Researcher: The target is a DUF29 domain-containing protein from Pleurocapsales: MMVNEARLYNQDFNLWLEQTAIAIKNQDVANMDWEGLLETIEDMGASEKRALRSYVKRLIEHILKLKYWESERQYNQKHWEKEIVNFREEIKDILKDSPSLNSYLEENYQDWFRKSVKAMAKEFDLPKDIFEPLETILKDE

The starting nanobody, numbered sequentially, is: EVQLVESGGGVVQPGGSLRLSCVASRIIFRFAAMAWYRQTPGNQRDWLATITSRGSTNYADSVKGRFTVSRDNAKNTVYLQMNSLRPEDTALYYCRDVLDDYWGQGTLVTVSS

Backbone model:
């Protein structure tokens, strides 16, 4: 199956956006680029999920650093504590705005925690079989 | 390549006000938490304020009540309104994209007594 390289979507995305907005305003169903519109909506959804995943993984990593990276704690504790507050607030705001992402988070949380532990174990020693429930990670103070 | 461009710095007398802007390009600004920092020569960057992607704010005690962070997602811009400026507020001011950890080049604020 060949990709249509002549599509406006691929040639000038900004112009495609402007023209597509006009088509929507005019309810021009017959000339709508449904493929481009679907691709755009799916990309926006993927970007929101990527942001949530990034904040959750970074939150986990900072909590692990604060608890177990003793050699660096005296230099970084204040920075890590501030980052933890900010990551928690962002995650809570995302989930308040997009409650359907709770299921996505719950379904993926154990995998993200395990991968964060694996990444941090390359930097400092961690207890075996460490795990923290999602509720604990999101609980402030 | 991501670019964060701060502007609005300048020279102001104590008690004055300035509004800084940071325009972001080539980031997904809608989903990024944004933060403001400042730096004096020979010192580390000091955190000032953070605004979440949805607009919740948090401030360092040193600026709370005097500085206000806000955002305009349609313009990919974060702002820092600085009121009641003091000589100790003199610094290079940076914005930061917290999601992907990008920094701007900074804008200089001088509060001359």
């Amino acid at each position: 199956m060949m990709v249509n390289e002549a599509r406006l979507y691929n040639q000038d995305f900004n112009l495609w956006l402007e023209q597509t907005a006009i088509a929507i305003k005019n309810q021009d169903v017959a000339n709508m680029d449904w493929e481009g519109l679907l691709e755009t909506i799916e990309d926006m959804g993927a970007s929101e999920k990527r942001a949530l995943r990034s904040y959750v993984k970074r939150l986990i990593e900072h909590i692990l650093k604060l608890k177990y990276w003793e050699s660096e704690r005296q230099y970084n504790q204040k920075h890590w504590e501030k980052e933890i507050v900010n990551f928690r607030e962002e995650i809570k705001d995302i989930l308040k705005d997009s409650p359907s992402l709770n299921s996505y988070l719950e379904e993926n949380y154990q995998d993200w925690f395990r991968k964060s532990v694996k990444a941090m174990a390359k930097e400092f020693d961690l207890p075996k079989d460490i795990f923290e429930p999602l509720e604990t990670i999101l609980k402030d103070e | 390549e991501v670019q964060l461009v701060e502007s609005g710095g300048g020279v102001v007398q104590p008690g004055g006000s300035l509004r800084l802007s940071c325009v972001a390009s080539r980031i997904i600004f809608r989903f990024a938490a944004m933060a403001w920092y400042r730096q004096t020569p020979g010192n580390q960057r000091d955190w000032l304020a953070t605004i979440t992607s949805r607009g919740s704010t948090n401030y360092a005690d040193s600026v709370k009540g005097r500085f206000t962070v806000s955002r305009d997602n349609a313009k990919n811009t974060v702002y820092l309104q600085m009121n009641s400026l003091r000589p100790e507020d003199t610094a290079l001011y940076y914005c930061r994209d917290v999601l992907d950890d990008y920094w701007g080049q900074g804008t200089l604020v001088t509060v001359s007594s």

Modeller: All structures and outcomes here are computed predictions, untested by experiment.

Researcher: What does Ser53Ala do in the binder's CDR2?

Modeller: It is predicted to weaken binding. Ser53 hydrogen-bonds to target Glu90 through both backbone and side chain. The mutant cannot be placed reliably, suggesting that the hydroxyl matters.

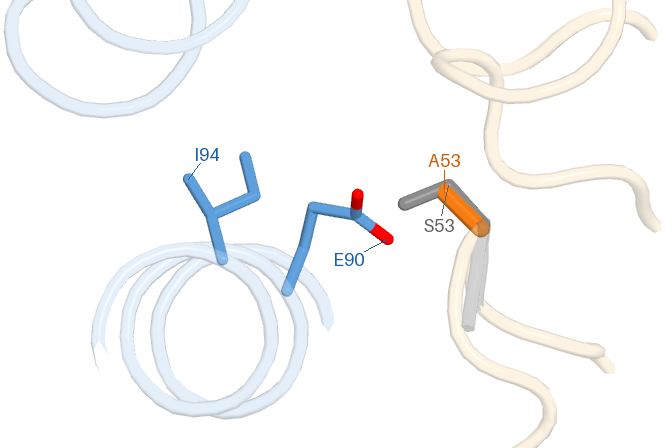
Ser53Ala overlaid on the baseline pose near Glu90 and Ile94, with the old side chain gray, the new orange and target residues blue. These views use one predicted model apiece and draw its polar contacts as dashes; some don't hold up in repeat predictions, and the text doesn't count them.

Researcher: And Ala32Phe + Leu99Thr, in CDR1 and CDR3?

Modeller: That mutant ranks lower. Ala32 only grazes target Tyr55, while Leu99 rests against target Ala51 and Tyr55. Crowding or lost hydrophobic contact could be responsible, but the new pose is uncertain.

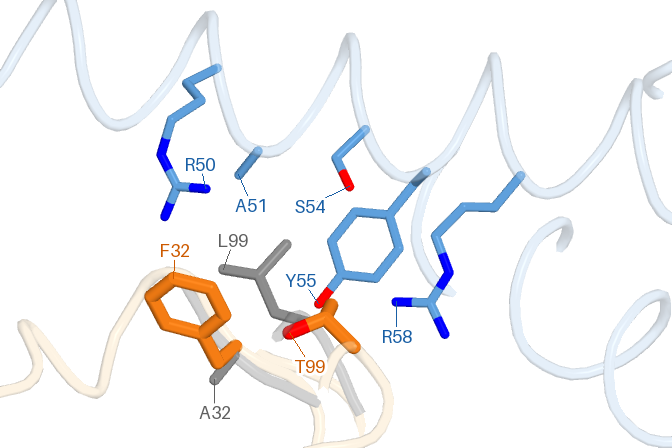
Ala32Phe + Leu99Thr on the baseline pose, near target Ala51, Tyr55 and Arg58.

Researcher: What about Ala33Met + Thr52Phe, in CDR1 and CDR2?

Modeller: The pair is predicted to strengthen binding and becomes the baseline. Met33 keeps the backbone hydrogen bond to target Tyr55 and adds packing against Tyr55, Asn86, Phe87 and Glu90. Phe52 trades a hydrogen bond to target Asp93 for contact with Asn86, retaining Glu89 and Glu90. Larger nonpolar side chains probably fill this helical surface better, though neither can be credited alone.

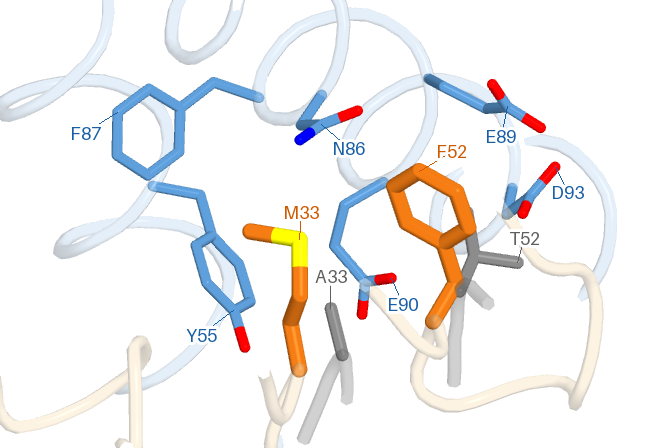
Ala33Met + Thr52Phe beside target Tyr55, Asn86, Phe87 and Glu90.

Researcher: How does Phe31Glu + Leu99Ser fare?

Modeller: It ranks far lower. Phe31, in CDR1, lies against target Ser47, Glu48 and Ala51, and Leu99 covers Ala51 and Tyr55. No dependable pose emerges, plausibly because hydrophobic bulk is lost and an acid approaches Glu48.

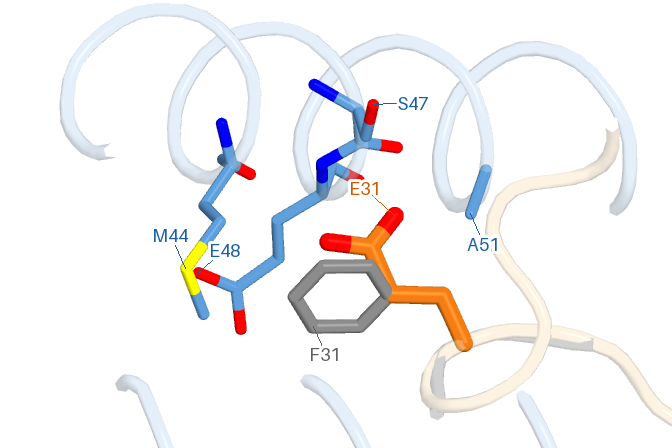
Phe31Glu on the baseline pose, near target Ser47, Glu48 and Ala51.

Researcher: And Thr50Lys + Phe52Val, both in CDR2?

Modeller: Binding is predicted to diminish sharply. Thr50 hydrogen-bonds to target Asn86, which Phe52 also touches. Lysine may be too long and valine too small, but the mutant's placement is too uncertain to tell.

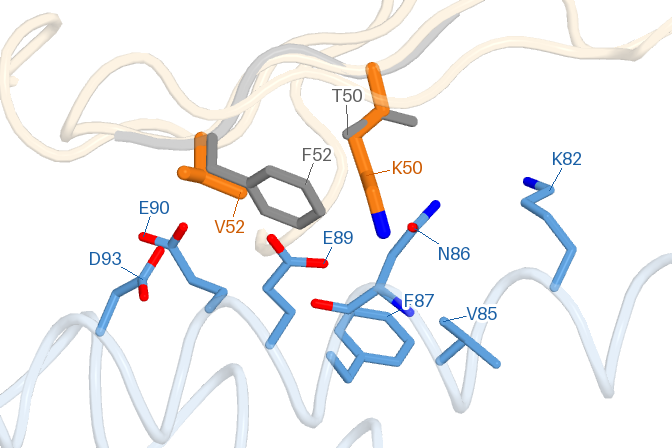
Thr50Lys + Phe52Val on the baseline pose, near target Lys82, Asn86 and Glu89.

Researcher: What happens with Ser53Thr?

Modeller: It is far inferior by the score, with no trustworthy pose. Threonine retains a hydroxyl, so I infer that its extra methyl disturbs the close hydrogen bonding to target Glu90.

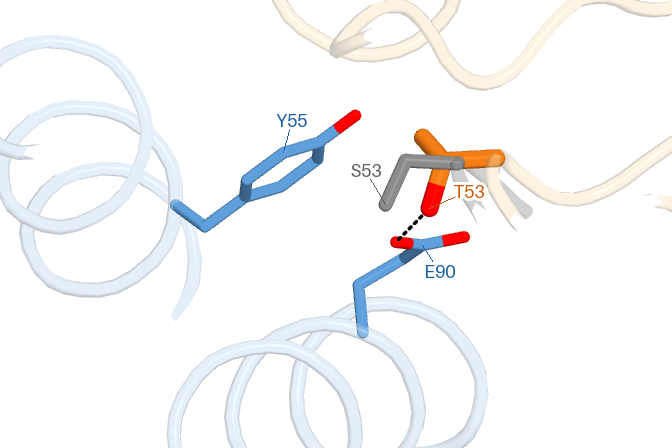
Ser53Thr beside target Tyr55 and Glu90.

Researcher: And Ile28Asp + Asp100Phe, in CDR1 and CDR3?

Modeller: This ranks higher, and both replacements carry forward. Asp28 hydrogen-bonds to target Ser47, where isoleucine only packed. Phe100 gives up a salt bridge to target Arg50 and finds no steady partner. The new hydrogen bond may help offset that loss.

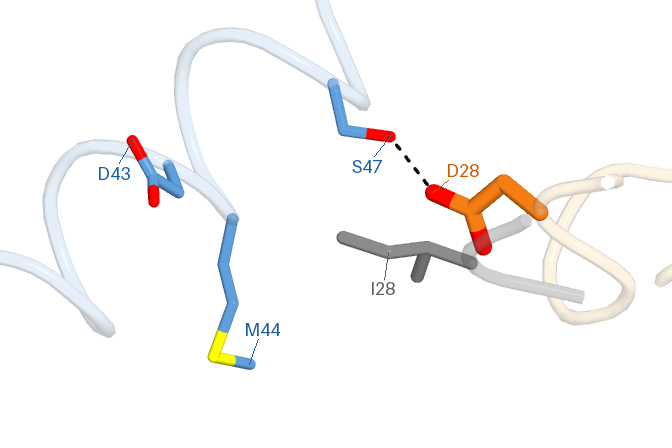
Ile28Asp beside target Asp43, Met44 and Ser47.

Researcher: What comes of Phe31Arg + Phe52Tyr?

Modeller: Predicted binding weakens. Arg31 forms salt bridges with target Glu48 and Asp97, but the pose shifts. Tyr52 leaves target Glu89 and Glu90 for Glu83, and binder Met33 loses target Tyr55 and Asn86. The charge pairs apparently cannot repay the disrupted packing.

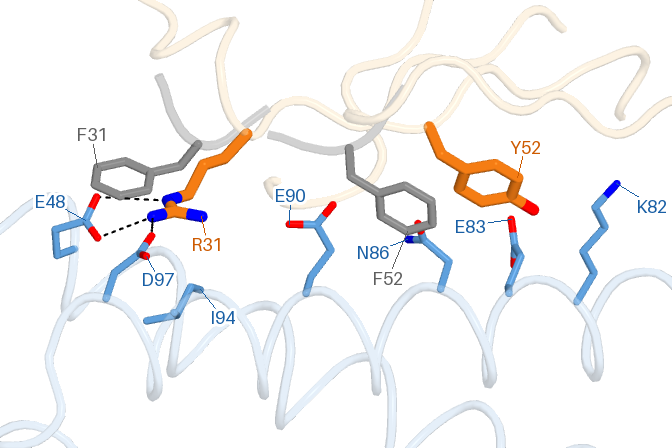
Phe31Arg + Phe52Tyr beside target Glu48, Glu83, Asn86 and Asp97.

Researcher: And Asp28Leu?

Modeller: It ranks lower. Leucine touches target Ser47 without the hydrogen bond, and binder Phe31 loses its contact with that serine. This supports a polar partner for Ser47.

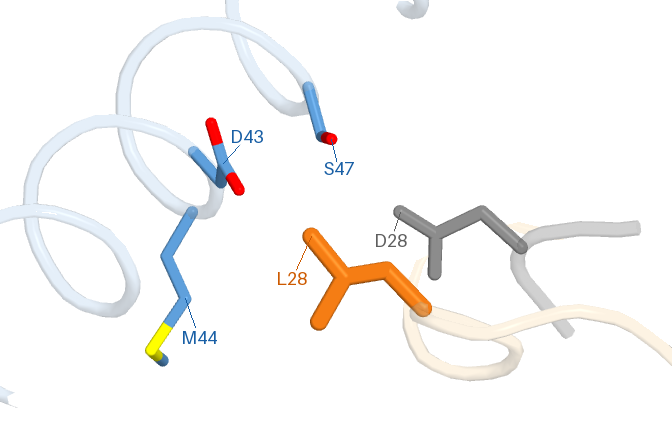
Asp28Leu beside target Asp43, Met44 and Ser47.

Researcher: How about Arg54Tyr + Ser56Arg, in CDR2?

Modeller: They are predicted to weaken binding greatly. Arg54 lies along target Asp93 and forms a salt bridge with Asp97, while Ser56 hardly reaches the target. Arginine at 56 seemingly cannot substitute on this acidic patch, though the mutant's pose is unresolved.

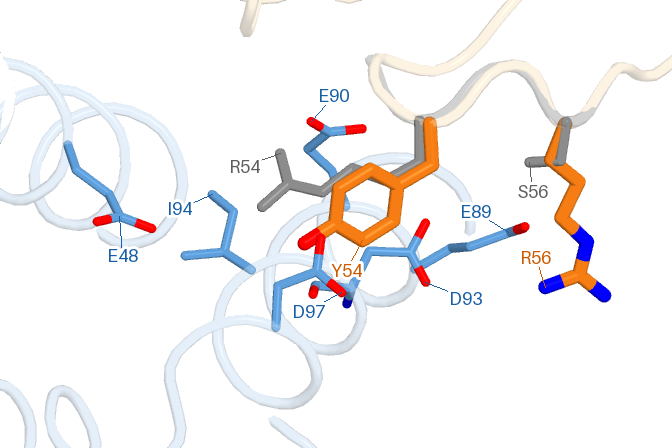
Arg54Tyr + Ser56Arg on the baseline pose, near target Glu89, Asp93 and Asp97.

Researcher: What does Phe31Trp do?

Modeller: It is predicted to boost binding and joins the baseline. Tryptophan preserves packing against target Ser47, Glu48 and Ala51 and the backbone bond to Tyr55. It also reaches Ile94 and hydrogen-bonds to Ser47, as binder Arg30 now does. A larger ring bearing a hydrogen-bond donor seems to suit this partly polar patch.

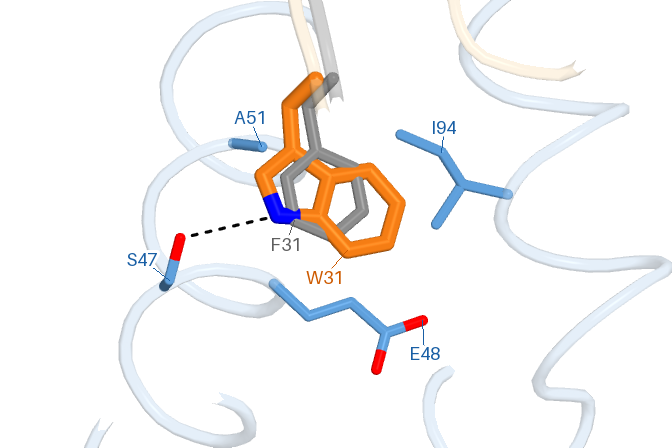
Phe31Trp beside target Ser47, Glu48, Ala51 and Ile94.

Researcher: And Arg30Tyr + Thr57Ile, in CDR1 and CDR2?

Modeller: Superior by the score, this becomes the baseline. Tyr30 drops the hydrogen bond to target Ser47, neither new residue contacts the target steadily, and binder Arg54 loses its salt bridge. The contacts do not explain the gain.

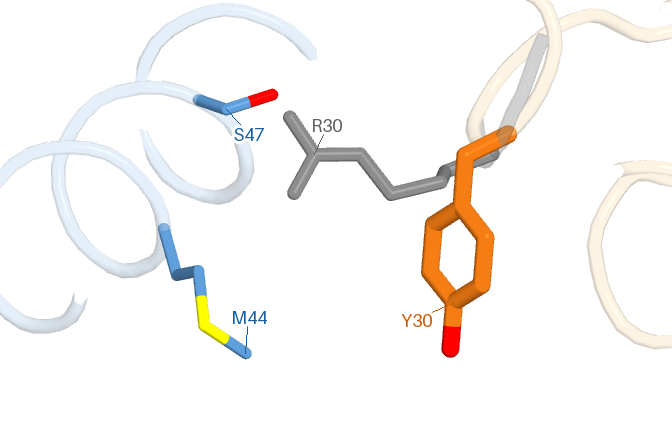
Arg30Tyr beside target Met44 and Ser47.

Researcher: What about Met33Gly + Phe100Tyr?

Modeller: The mutant ranks much lower. Glycine makes backbone hydrogen bonds to target Tyr55 and Glu90, but all of methionine's packing disappears. Tyr100 settles against target Ser54, which probably cannot compensate for the emptied space.

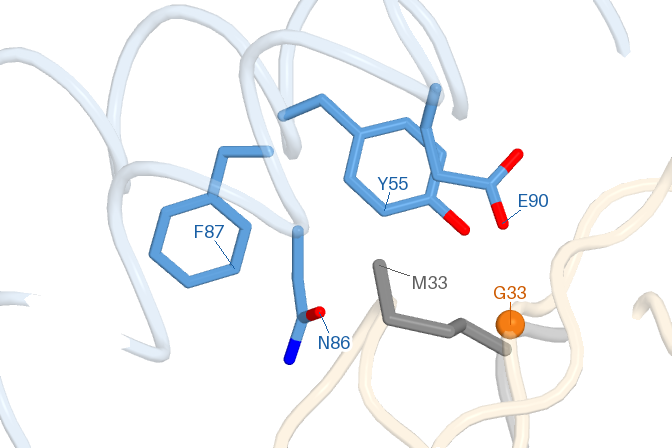
Met33Gly beside target Tyr55, Asn86, Phe87 and Glu90.

Researcher: And Asp28Phe + Val98Tyr?

Modeller: Predicted binding diminishes greatly. In CDR3, Tyr98 keeps valine's contact with target Phe87 and adds Glu83 and a backbone bond to Arg58. However, binder positions 28 and 31 lose their hydrogen bonds to target Ser47, and Trp31 leaves target Ile94. Those CDR1 losses may outweigh the gains.

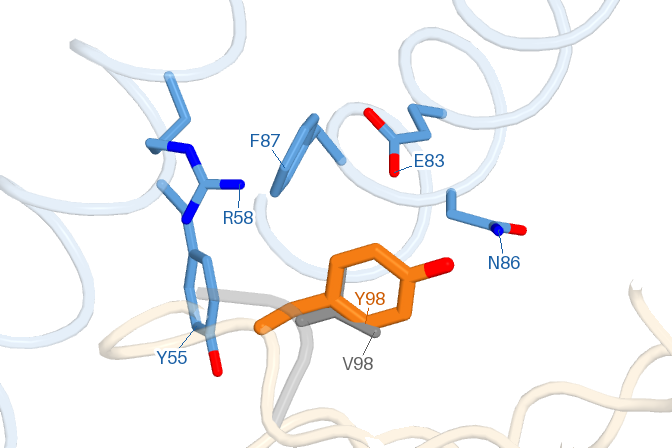
Val98Tyr near target Arg58, Glu83 and Phe87, with the baseline overlaid on the new pose.

Researcher: How does Asn58Asp fare, in CDR2?

Modeller: It ranks about level, so the baseline keeps asparagine. A hydrogen bond to target Glu89 gives way to a glancing contact with Lys82, suggesting that the bond contributes little.

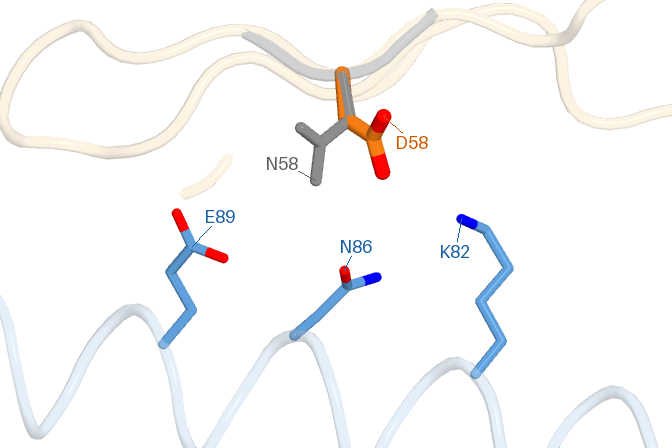
Asn58Asp beside target Lys82, Asn86 and Glu89.

Researcher: And Arg96Lys + Leu99Ile, in CDR3?

Modeller: That pair is inferior by the score. Lys96 keeps the charge but loses the salt bridge to target Glu83, merely brushing His79. Ile99 retains its backbone bond to target Arg58 but stops packing there. Either loss could matter.

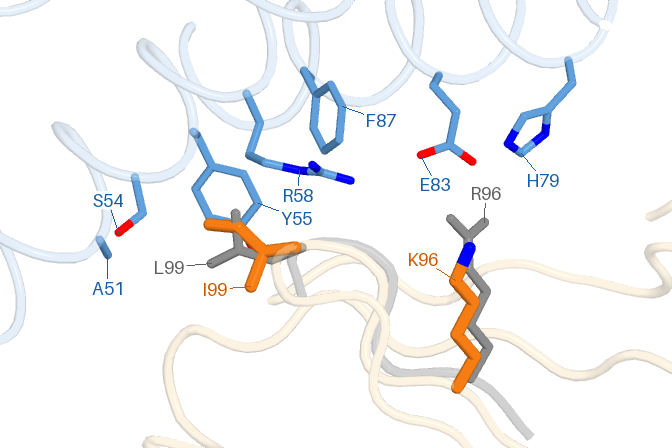
Arg96Lys + Leu99Ile beside target Tyr55, Arg58, His79 and Glu83.

Researcher: What happens with Phe52Ser + Ser53Asp?

Modeller: Binding is predicted to weaken severely. Ser52 scarcely reaches the surface that phenylalanine covered. Asp53 replaces the hydrogen bonds to target Glu90 with a nearby negative charge, which is probably repulsive.

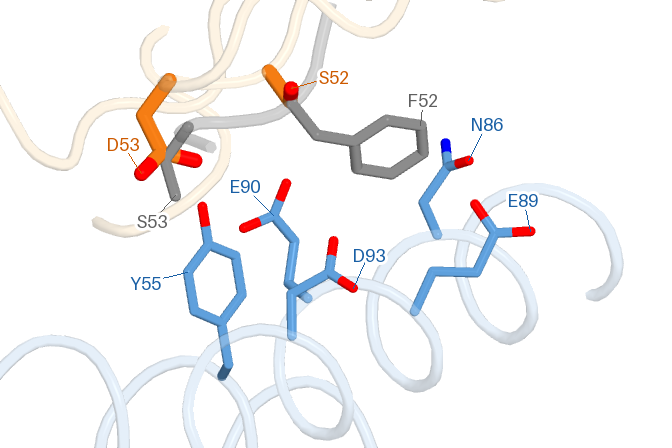
Phe52Ser + Ser53Asp beside target Asn86, Glu89 and Glu90.

Researcher: And Leu99Ile alone?

Modeller: It ranks lower. Both residues lie against target Ser54, Tyr55 and Arg58 with the same backbone bond, so the contacts offer no explanation. Isoleucine's different branching may fit less well.

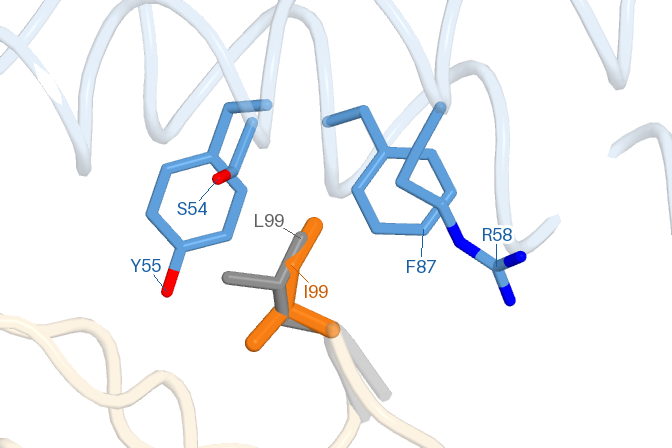
Leu99Ile beside target Ser54, Tyr55 and Arg58.

Researcher: Which design is best overall?

Modeller: The one carrying Ile28Asp + Arg30Tyr + Phe31Trp + Ala33Met + Thr52Phe + Thr57Ile + Asp100Phe. It ranks far higher than the start and has a confidently predicted interface. Its sequence is: EVQLVESGGGVVQPGGSLRLSCVASRIDFYWAMMAWYRQTPGNQRDWLATIFSRGSINYADSVKGRFTVSRDNAKNTVYLQMNSLRPEDTALYYCRDVLFDYWGQGTLVTVSS

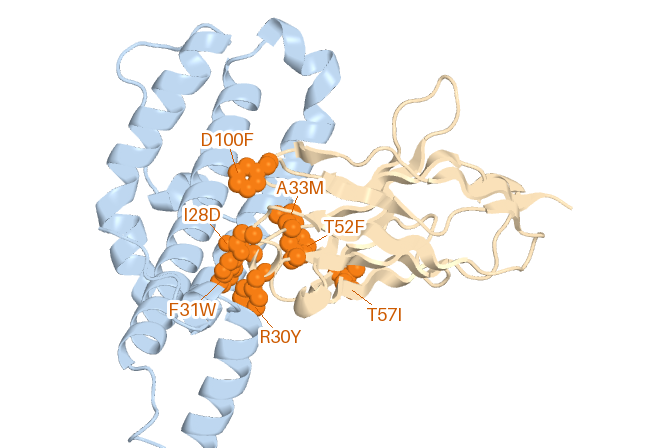
The final complex, with the target pale blue, the binder pale orange and side chains that differ from the start as orange spheres.

Researcher: What does this target want from a binder?

Modeller: The predictions favor broad packing across its helices, supported by well-placed polar groups. In CDR1, that means aspartate at 28 to hydrogen-bond with target Ser47, tryptophan at 31 spanning target Ser47 and Ile94, and methionine at 33 against target Tyr55 and Phe87.

In CDR2, they favor phenylalanine at 52 over target Asn86, Glu89 and Glu90, a compact serine at 53 bonding to Glu90, and arginine at 54 beside the acidic Asp93 and Asp97. In CDR3, arginine at 96 pairs with target Glu83, and leucine at 99 covers Ser54, Tyr55 and Arg58. Single replacements support the choices at binder positions 28, 31, 53 and 99; the others rest on paired changes.

The predictions disfavor shrinking the packing residues, placing acids against target Glu48 or Glu90, and gaining salt bridges at the expense of packing. Even conservative replacements at binder positions 53 and 99 rank lower, so shape appears to matter alongside chemistry.